The surface this nanobody (VHH) covers is a patch of helices and loops, where methionine, leucine and aromatic side chains lie among exposed backbone groups and acidic residues. It belongs to the antitoxin Xre/MbcA/ParS-like toxin-binding domain-containing protein of Rhodoferax ferrireducens. All structures and outcomes here are model predictions, and none has been checked by experiment.

Target sequence: MNSPKGTASPHDAAFDTLLAIAHQMLQDNADAQAMDFDVVTWLTTWIEQPLPALGGVTPASLMVTQAGVELVSDVLKSMASGAYR

Starting nanobody: QVQLVEYGGGSVQAGGYLRLSCVASGSLSSFNTVGWYRQAPGKERELVASITSGGSTNYADSVKGRFTISRDNAKNTVYLQMNSLKPEDTAVYYCAARSGGNPLELYWGQGTQVTVSS

The predicted pose of the binder on its target:
Amino acid sequence: MNSPKGTASPHDAAFDTLLAIAHQMLQDNADAQAMDFDVVTWLTTWIEQPLPALGGVTPASLMVTQAGVELVSDVLKSMASGAYR
Amino acid sequence: QVQLVEYGGGSVQAGGYLRLSCVASGSLSSFNTVGWYRQAPGKERELVASITSGGSTNYADSVKGRFTISRDNAKNTVYLQMNSLKPEDTAVYYCAARSGGNPLELYWGQGTQVTVSS
């Protein structure tokens, strides 16, 4: 469920968007899906790590705008393909 | 960058035991979850056992009570103790690790053959 504009923290809504992406990517990989994984805990840590694909800034720092969320979402999706090494 | 190497495979009579080891070339603590898969000829690969960084384990129903997974981060090694082996346990066993950097991806070892004769 998308958060209404201005009624919830943009960070909370952005996190939920990324979480949905991560869950979908796991569903697309049967071997990875079979192995237990706490995706929420991982994502919480991941958004605080400076990423080379983002020029060294953290995903969390960008998750305050829709454009930033889209950029971070693209980075996350690319991890399944390996394009953002 | 990270390599996983399995040891301990071999041939054994039904009712016997084997212990598999999986040694990581990098720090095992950089992986989220590690586990063992197996693939018998003509069958799809299946998860046998997994262990998280926190020590929580999961087992396939077919091996519960017979197999035990453990993890020694200081030695960068994951073990699979296989007791009460059956002919249907015959397979190539693969070590797999969920990357900490891209946990949607698994790193795989080369596999080690386990053969259980009746």
């Amino acid at each position: 469920m998308n958060s209404p504009k201005g009624t919830a923290s943009p960070h909370d809504a952005a996190f939920d968007t990324l979480l949905a992406i991560a869950h979908q990517m796991l569903q697309d990989n049967a071997d990875a899906q079979a192995m237990d994984f706490d995706v929420v805990t991982w994502l919480t840590t991941w958004i605080e790590q400076p990423l080379p694909a983002l020029g060294g800034v953290t995903p969390a720092s960008l998750m305050v705008t829709q454009a930033g969320v889209e950029l971070v979402s693209d980075v996350l999706k690319s991890m399944a393909s390996g394009a953002y090494r | 960058q990270v390599q996983l190497v399995e040891y301990g495979g071999g041939s054994v009579q039904a009712g016997g035991y084997l212990r598999l080891s999986c040694v990581a070339s990098g720090s095992l603590s950089s992986f989220n979850t590690v586990g063992w898969y197996r693939q018998a000829p003509g069958k799809e690969r299946e998860l046998v056992a997994s262990i998280t960084s926190g020590g929580s384990t999961n087992y396939a129903d077919s091996v519960k009570g017979r197999f035990t997974i453990s993890r020694d981060n200081a030695k960068n090694t994951v073990y699979l103790q296989m007791n009460s082996l059956k002919p249907e346990d015959t397979a190539v066993y693969y070590c797999a690790a969920r990357s900490g950097g891209n946990p949607l991806e698994l790193y795989w070892g080369q596999g080690t053959q386990v053969t259980v004769s009746s």

Numbering runs sequentially along each chain and follows no antibody scheme. Mutations are always in the binder, and target residues are identified as such. At the start, CDR1 meets target Met35, Asp36 and Phe37, while CDR3 spreads across target Met25, Leu26, Met35, Phe37, Trp42 and Met79. Framework residues Tyr37, Arg45 and Trp108 gather around target Asp31, with Arg45 forming a salt bridge. Each variant is made from and compared with the current lead, initially the starting design.

The first variant combines Thr33→Arg in CDR1 with Ser50→Ala and Asn58→Phe in CDR2. Thr33 rests against target Met35 and hydrogen-bonds to the backbone of target Asp36, while the CDR2 residues only graze this stretch. The variant comes out behind in the prediction. It has no reliable placement on the target, and the loss cannot be assigned to any one mutation.

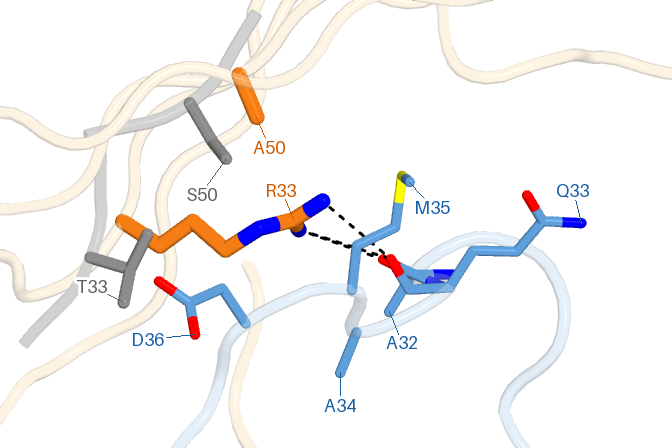
Thr33→Arg and Ser50→Ala beside target Met35 and Asp36, with old side chains in gray, new ones in orange and target residues in blue. Dashes in these pictures mark polar contacts in a single prediction; only those that persist from model to model count as bonds in the text.

Gly35→Glu changes a CDR1 residue that lies just within reach of target Met35. Predicted affinity falls, and the model finds no dependable pose. A charged side chain, where there was none before, probably fits poorly beside the nonpolar methionine.

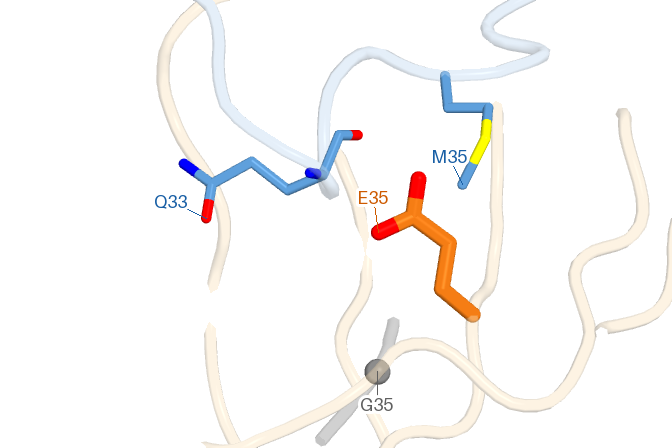
Gly35→Glu near target Gln33 and Met35.

Arg98→Glu reverses a charge in CDR3. The arginine hydrogen-bonds to the backbone of target Ala32 and Met35 and leans on target Met35 and Phe37. The mutation is predicted to be harmful, leaving the binding position uncertain. A carboxylate cannot donate hydrogen bonds to backbone carbonyls and may be unwelcome in a nonpolar site flanked by aspartates.

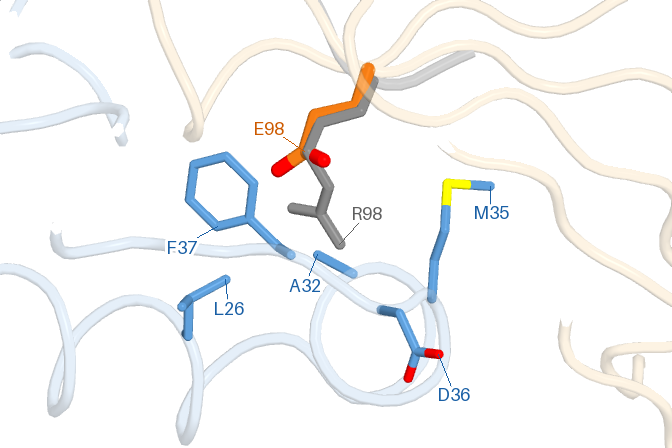
Arg98→Glu, overlaid on the earlier pose, with target Ala32, Met35 and Phe37.

Val34→Ile, Gly101→Ala and Pro103→Asn are introduced together. Val34 brushes target Met35, Gly101 skims target Trp42 and Met79, and Pro103 sits against target Phe37 and Trp42. This variant underperforms in silico and yields no trustworthy complex. Losing a rigid, nonpolar ring beside the aromatics is a plausible cause, although the proline mutation is not tested alone.

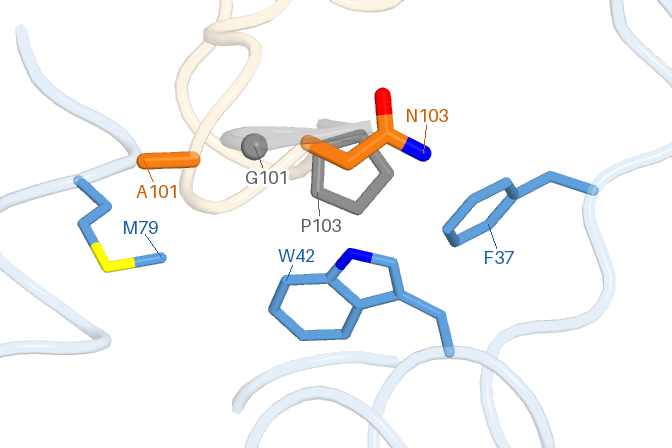
Pro103→Asn and Gly101→Ala near target Phe37, Trp42 and Met79.

Leu104→Glu replaces a CDR3 residue that contacts target Met25 and Leu26 and bonds through its backbone to target Asn29. Predicted affinity is about unchanged, and the starting design remains the lead. The pose shifts, however: Glu104 makes no lasting contact, the salt bridge to target Asp31 is lost, and binder Asn32 reaches target Asp38. The new contacts may offset the lost ones, so the tie does not show that glutamate suits the leucine's site.

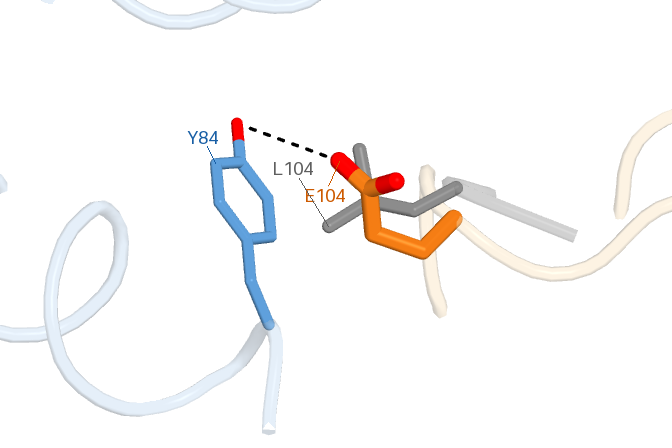
Leu104→Glu with target Tyr84, the old binder overlaid on the new pose.

Arg98→Pro removes the side chain that bonds to the backbone of target Ala32 and Met35. The mutation is predicted to be harmless, but offers no gain and is not kept. Proline still lies against target Met35 and Phe37, and binder Leu47 and Ser50 pick up contacts with that methionine. The arginine's charge and hydrogen bonds therefore appear replaceable, at least when neighbors compensate.

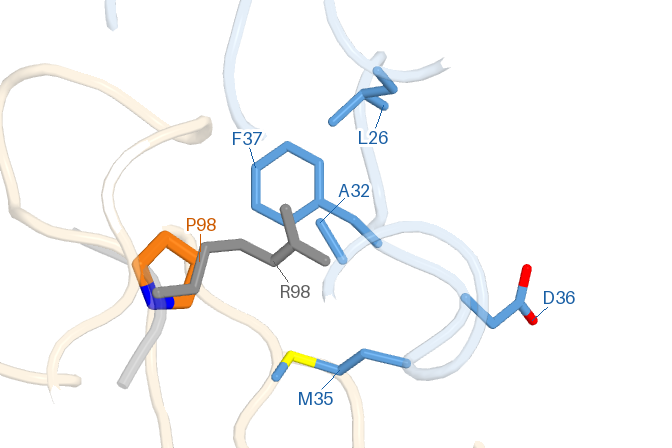
Arg98→Pro with target Ala32, Met35 and Phe37.

Thr33→Gln lengthens the CDR1 residue that touches target Met35 and the backbone of target Asp36. Predicted affinity rises sharply, and this variant becomes the current lead. Glutamine keeps the same partners, while binder Tyr37 moves its hydrogen bond from target Asp31 to Asp36, Ala96 meets target Met35, and the Arg45 salt bridge disappears. The longer amide may reach the backbone more comfortably, but the contacts alone do not explain so large a gain.

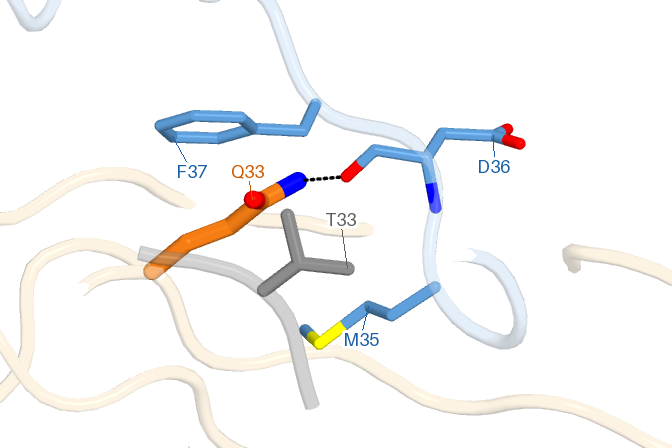
Thr33→Gln beside target Met35, Asp36 and Phe37.

The next variant carries Asn32→Ile, Gly101→Lys and Glu105→Thr. In the current lead, Asn32 only brushes target Phe37 and Trp42, Gly101 grazes target Met79, and Glu105 has no persistent partner. The combination comes out ahead in the prediction, and all three mutations are carried forward. Ile32 settles against target Phe37 and Thr105 against target Ala80, while Lys101 stays peripheral. Binder Tyr37 and Arg45 return to target Asp31. Better nonpolar contact and one less negative charge near an acidic target may both help, but their shares cannot be separated.

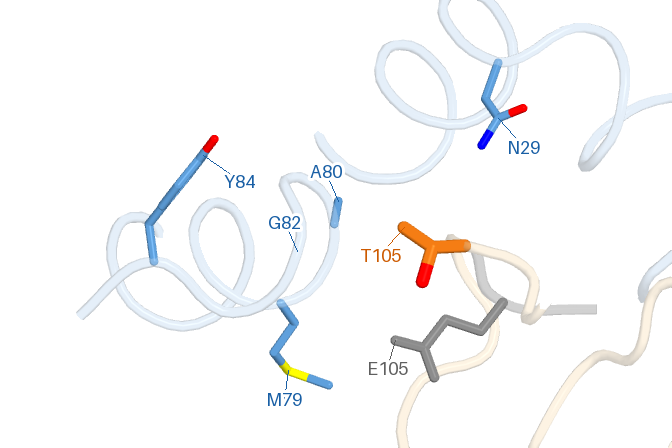
Glu105→Thr near target Met79 and Ala80.

Arg98→Lys keeps the positive charge at a position that bonds to the backbone of target Ala32 and Met35 and touches target Phe37. The variant is level with the current lead in silico and is not adopted. Lysine preserves these interactions and adds side-chain contact with target Met35, while binder Leu47 and Ser50 lose theirs. It seems an adequate substitute, with a similar slender stem and donor tip.

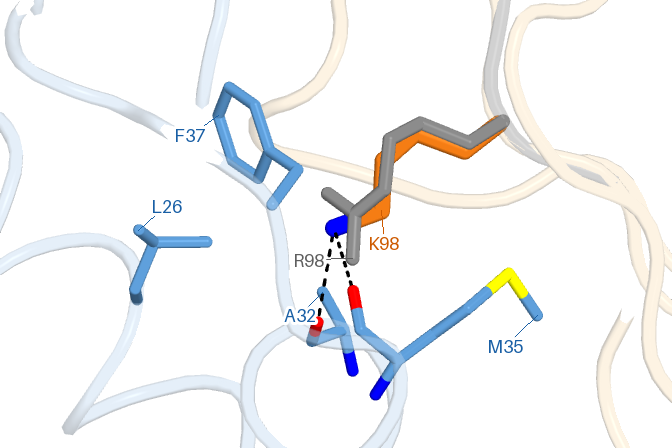
Arg98→Lys with target Ala32, Met35 and Phe37.

Arg98→Phe puts an aromatic ring in the same spot, between the target's Ala32–Met35 backbone and Phe37. Predicted affinity falls steeply, and no credible pose emerges. Since proline is tolerated in the starting design, lost hydrogen bonds are unlikely to be the whole cause. The broad ring may simply be too bulky.

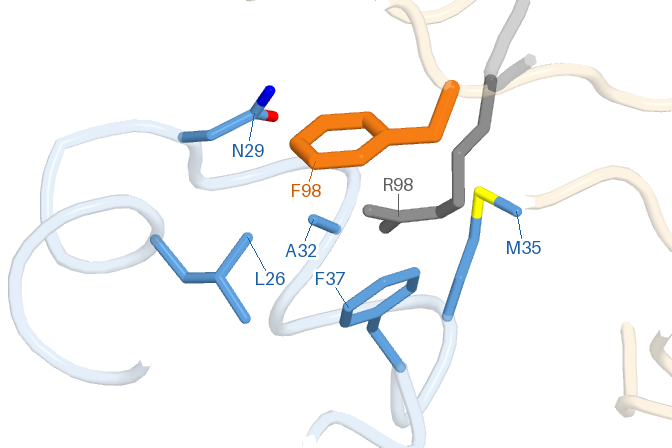
Arg98→Phe among target Leu26, Ala32, Met35 and Phe37.

Ala96→Pro, Asn102→Val and Leu106→Thr all alter CDR3. Ala96 is marginally in contact with target Met35, Asn102 touches target Met79 and bonds to its backbone, and Leu106 covers target Asp31, Ala32 and Met35. The variant comes out far behind in the prediction, with its placement unresolved. A lost hydrogen bond, reduced nonpolar cover or a distorted loop base could each contribute.

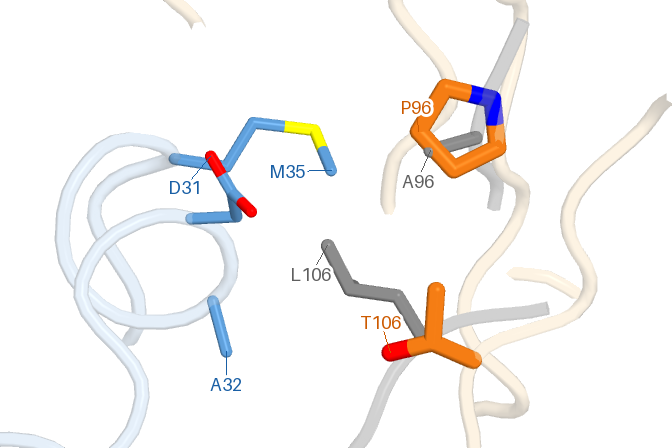
Leu106→Thr and Ala96→Pro, overlaid on the earlier pose, near target Asp31, Ala32 and Met35.

Gln33→Thr restores the starting residue where glutamine contacts target Met35 and the backbone of target Asp36. The reversion is predicted to be very harmful, and the model no longer places the binder with confidence. Threonine supports a pose in the starting design, so its effect seems to depend on context, but glutamine is strongly favored in both backgrounds.

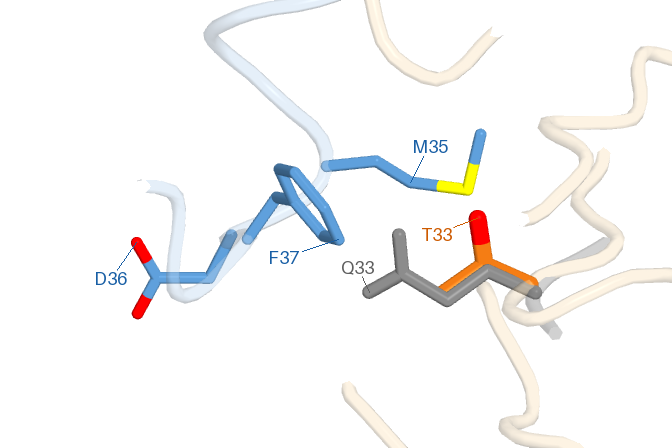
Gln33→Thr, overlaid on the earlier pose, beside target Met35 and Asp36.

Thr105→Trp enlarges the residue resting on target Ala80. This variant underperforms by a wide margin in silico. Tryptophan nevertheless touches target Ala80, Ser81 and Gly82 and hydrogen-bonds to the backbone at the alanine. The contacts do not account for the loss, which shows that touching more of the target need not improve a design.

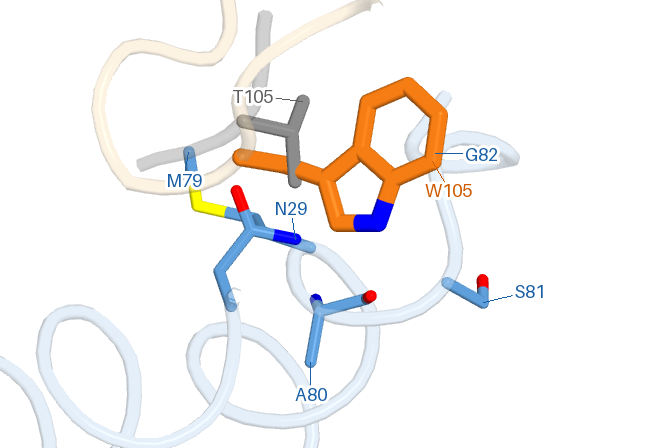
Thr105→Trp beside target Ala80, Ser81 and Gly82.

Leu104→Ile moves the branch point of a side chain that now contacts target Ala22, Leu26 and Ala80. The mutation is predicted to be helpful, and the variant becomes the current lead. Isoleucine nestles among target Met25, Leu26, Met79 and Ala80, and its backbone bonds to target Asn29. Binder Thr105 also gains a hydrogen bond to the backbone of target Met79. Branching nearer the main chain probably fits this nonpolar site between helices better and may steady the loop.

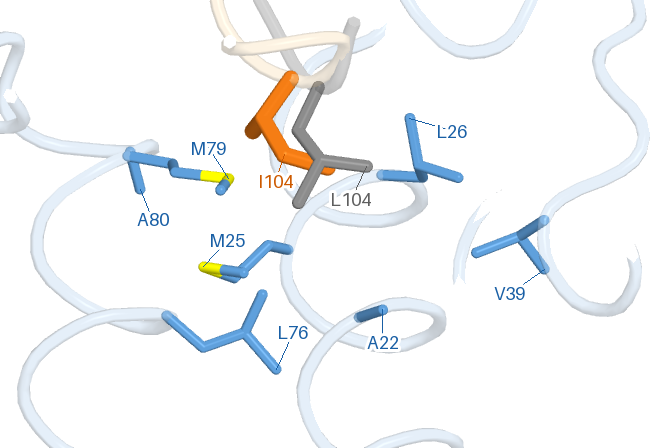
Leu104→Ile among target Met25, Leu26, Met79 and Ala80.

Val34→Phe enlarges a CDR1 residue with only glancing contact to target Met35. Predicted affinity hardly moves, and the lead keeps its valine. Phenylalanine is equally peripheral, suggesting that this side chain contributes little to the interface.

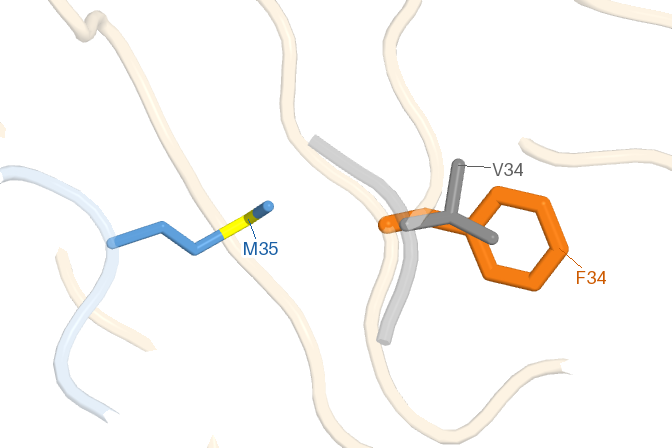
Val34→Phe near target Met35.

Arg98→Met, Ile104→Gly and Leu106→Tyr are made together. Arg98 meets target Ala32, Met35 and Phe37, Ile104 occupies the site around target Leu26 and Met79, and Leu106 lies over target Asp31, Ala32 and Met35. The variant comes out well behind in the prediction and lacks a reliable pose. Glycine would leave the nonpolar site empty and tyrosine may crowd its surroundings, but no mutation can be singled out.

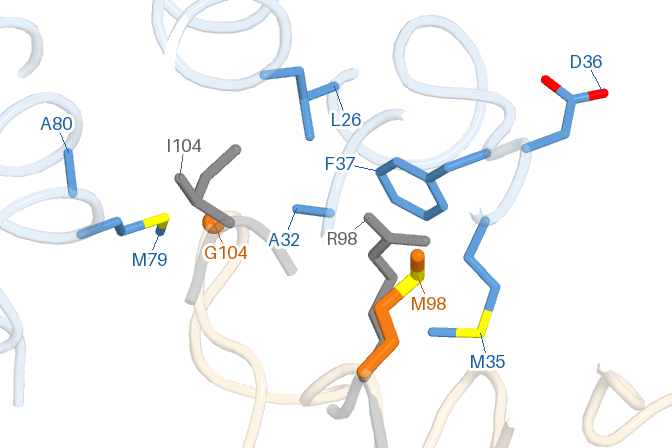
Ile104→Gly and Arg98→Met, overlaid on the earlier pose, near target Leu26, Phe37 and Met79.

Leu106→Met exchanges one nonpolar side chain for another over target Asp31, Ala32 and Met35. Predicted affinity drops markedly. The new residue loses touch with target Ala32, binder Tyr37 slides from target Asp31 to Ala34 and Met35, and the Arg45 salt bridge breaks. Leucine's branched shape may help seat this helix against the framework. The bridge alone is an unlikely explanation, since the Thr33→Gln variant improves while losing it.

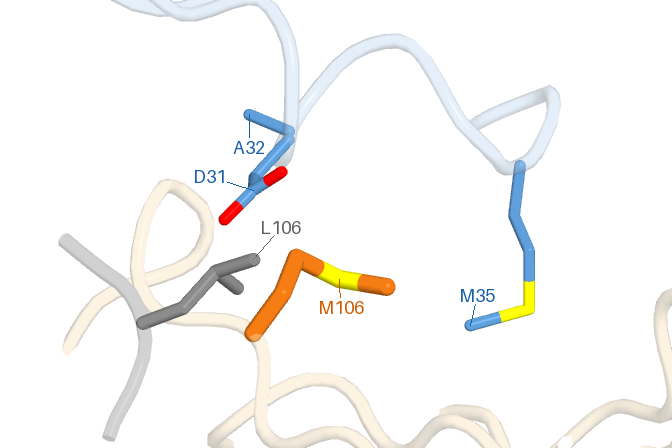
Leu106→Met with target Asp31, Ala32 and Met35.

Another variant combines Gln33→Trp, Val34→Asp and Lys101→Val. Gln33 engages target Met35 and Asp36, Val34 skims target Met35, and Lys101 now hydrogen-bonds to the backbone of target Arg85. Together the mutations are predicted to be severely harmful, and no convincing complex forms in the model. Replacing the favored glutamine is one possible cause, as is placing a charge at position 34, which usually faces the nanobody core.

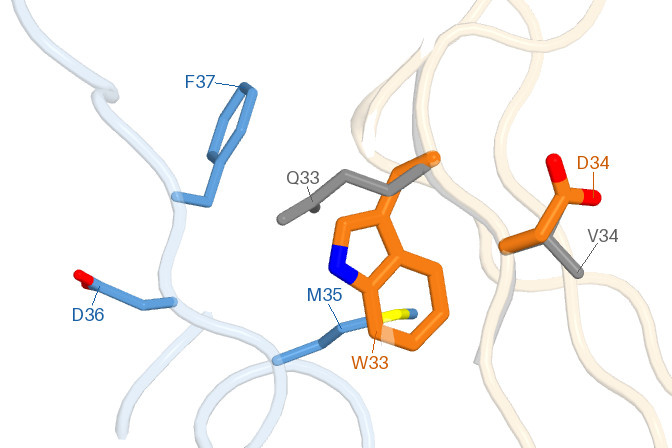
Gln33→Trp and Val34→Asp, overlaid on the earlier pose, near target Met35, Asp36 and Phe37.

Gly35→Met, Ile104→Pro and Thr105→Phe span CDR1 and CDR3. Gly35 grazes target Met35, Ile104 fills its nonpolar site and bonds to target Asn29, and Thr105 bonds to the backbone of target Met79. The variant greatly underperforms in silico, with no dependable pose. Proline lacks a backbone NH, and the other mutations add bulk where glutamate and tryptophan, respectively, fare poorly, so all three are suspects.

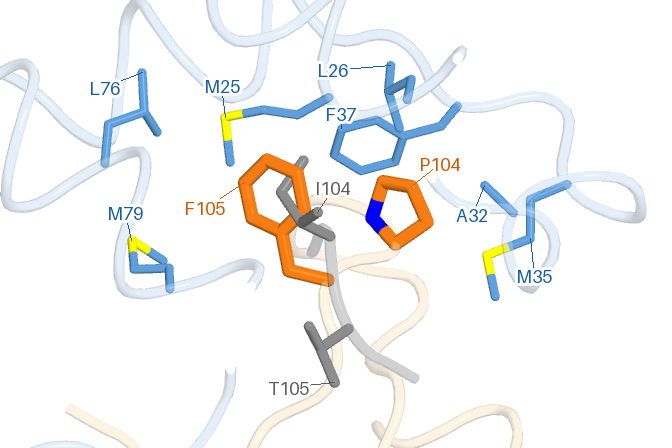
Ile104→Pro and Thr105→Phe near target Met25, Leu26 and Met79.

The best design overall is the lead carrying Asn32→Ile, Thr33→Gln, Gly101→Lys, Leu104→Ile and Glu105→Thr. It comes out far ahead of the starting nanobody in the prediction, and its interface is modelled with confidence.

Final nanobody: QVQLVEYGGGSVQAGGYLRLSCVASGSLSSFIQVGWYRQAPGKERELVASITSGGSTNYADSVKGRFTISRDNAKNTVYLQMNSLKPEDTAVYYCAARSGKNPITLYWGQGTQVTVSS

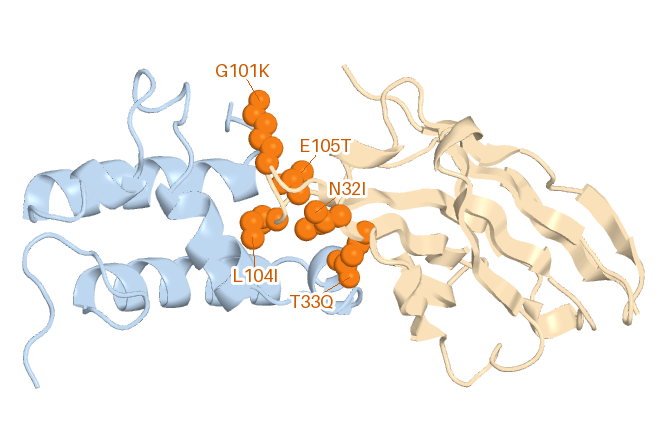
The final complex, with the target in pale blue, the binder in pale orange and side chains that differ from the start as orange spheres.

For this target, the predictions favor closely fitted nonpolar side chains combined with hydrogen bonds to the target's backbone. Single mutations give the clearest support to glutamine at binder position 33, against target Met35 and Asp36; isoleucine at 104, among target Met25, Leu26, Met79 and Ala80; and leucine at 106, over target Asp31, Ala32 and Met35. Position 98 accepts arginine, lysine or proline in the backgrounds tried.

Ile32, Lys101 and Thr105 are favored as a group. The modelled interface also uses Pro103 against target Phe37 and Trp42, Asn102 at target Met79, and framework Tyr37, Arg45 and Trp108 around target Asp31, though none is tested alone. The predictions argue against glutamate at binder positions 35 and 98, phenylalanine at 98, tryptophan at 105 and methionine at 106. At the central positions, side-chain shape appears to matter more than added size or hydrophobicity.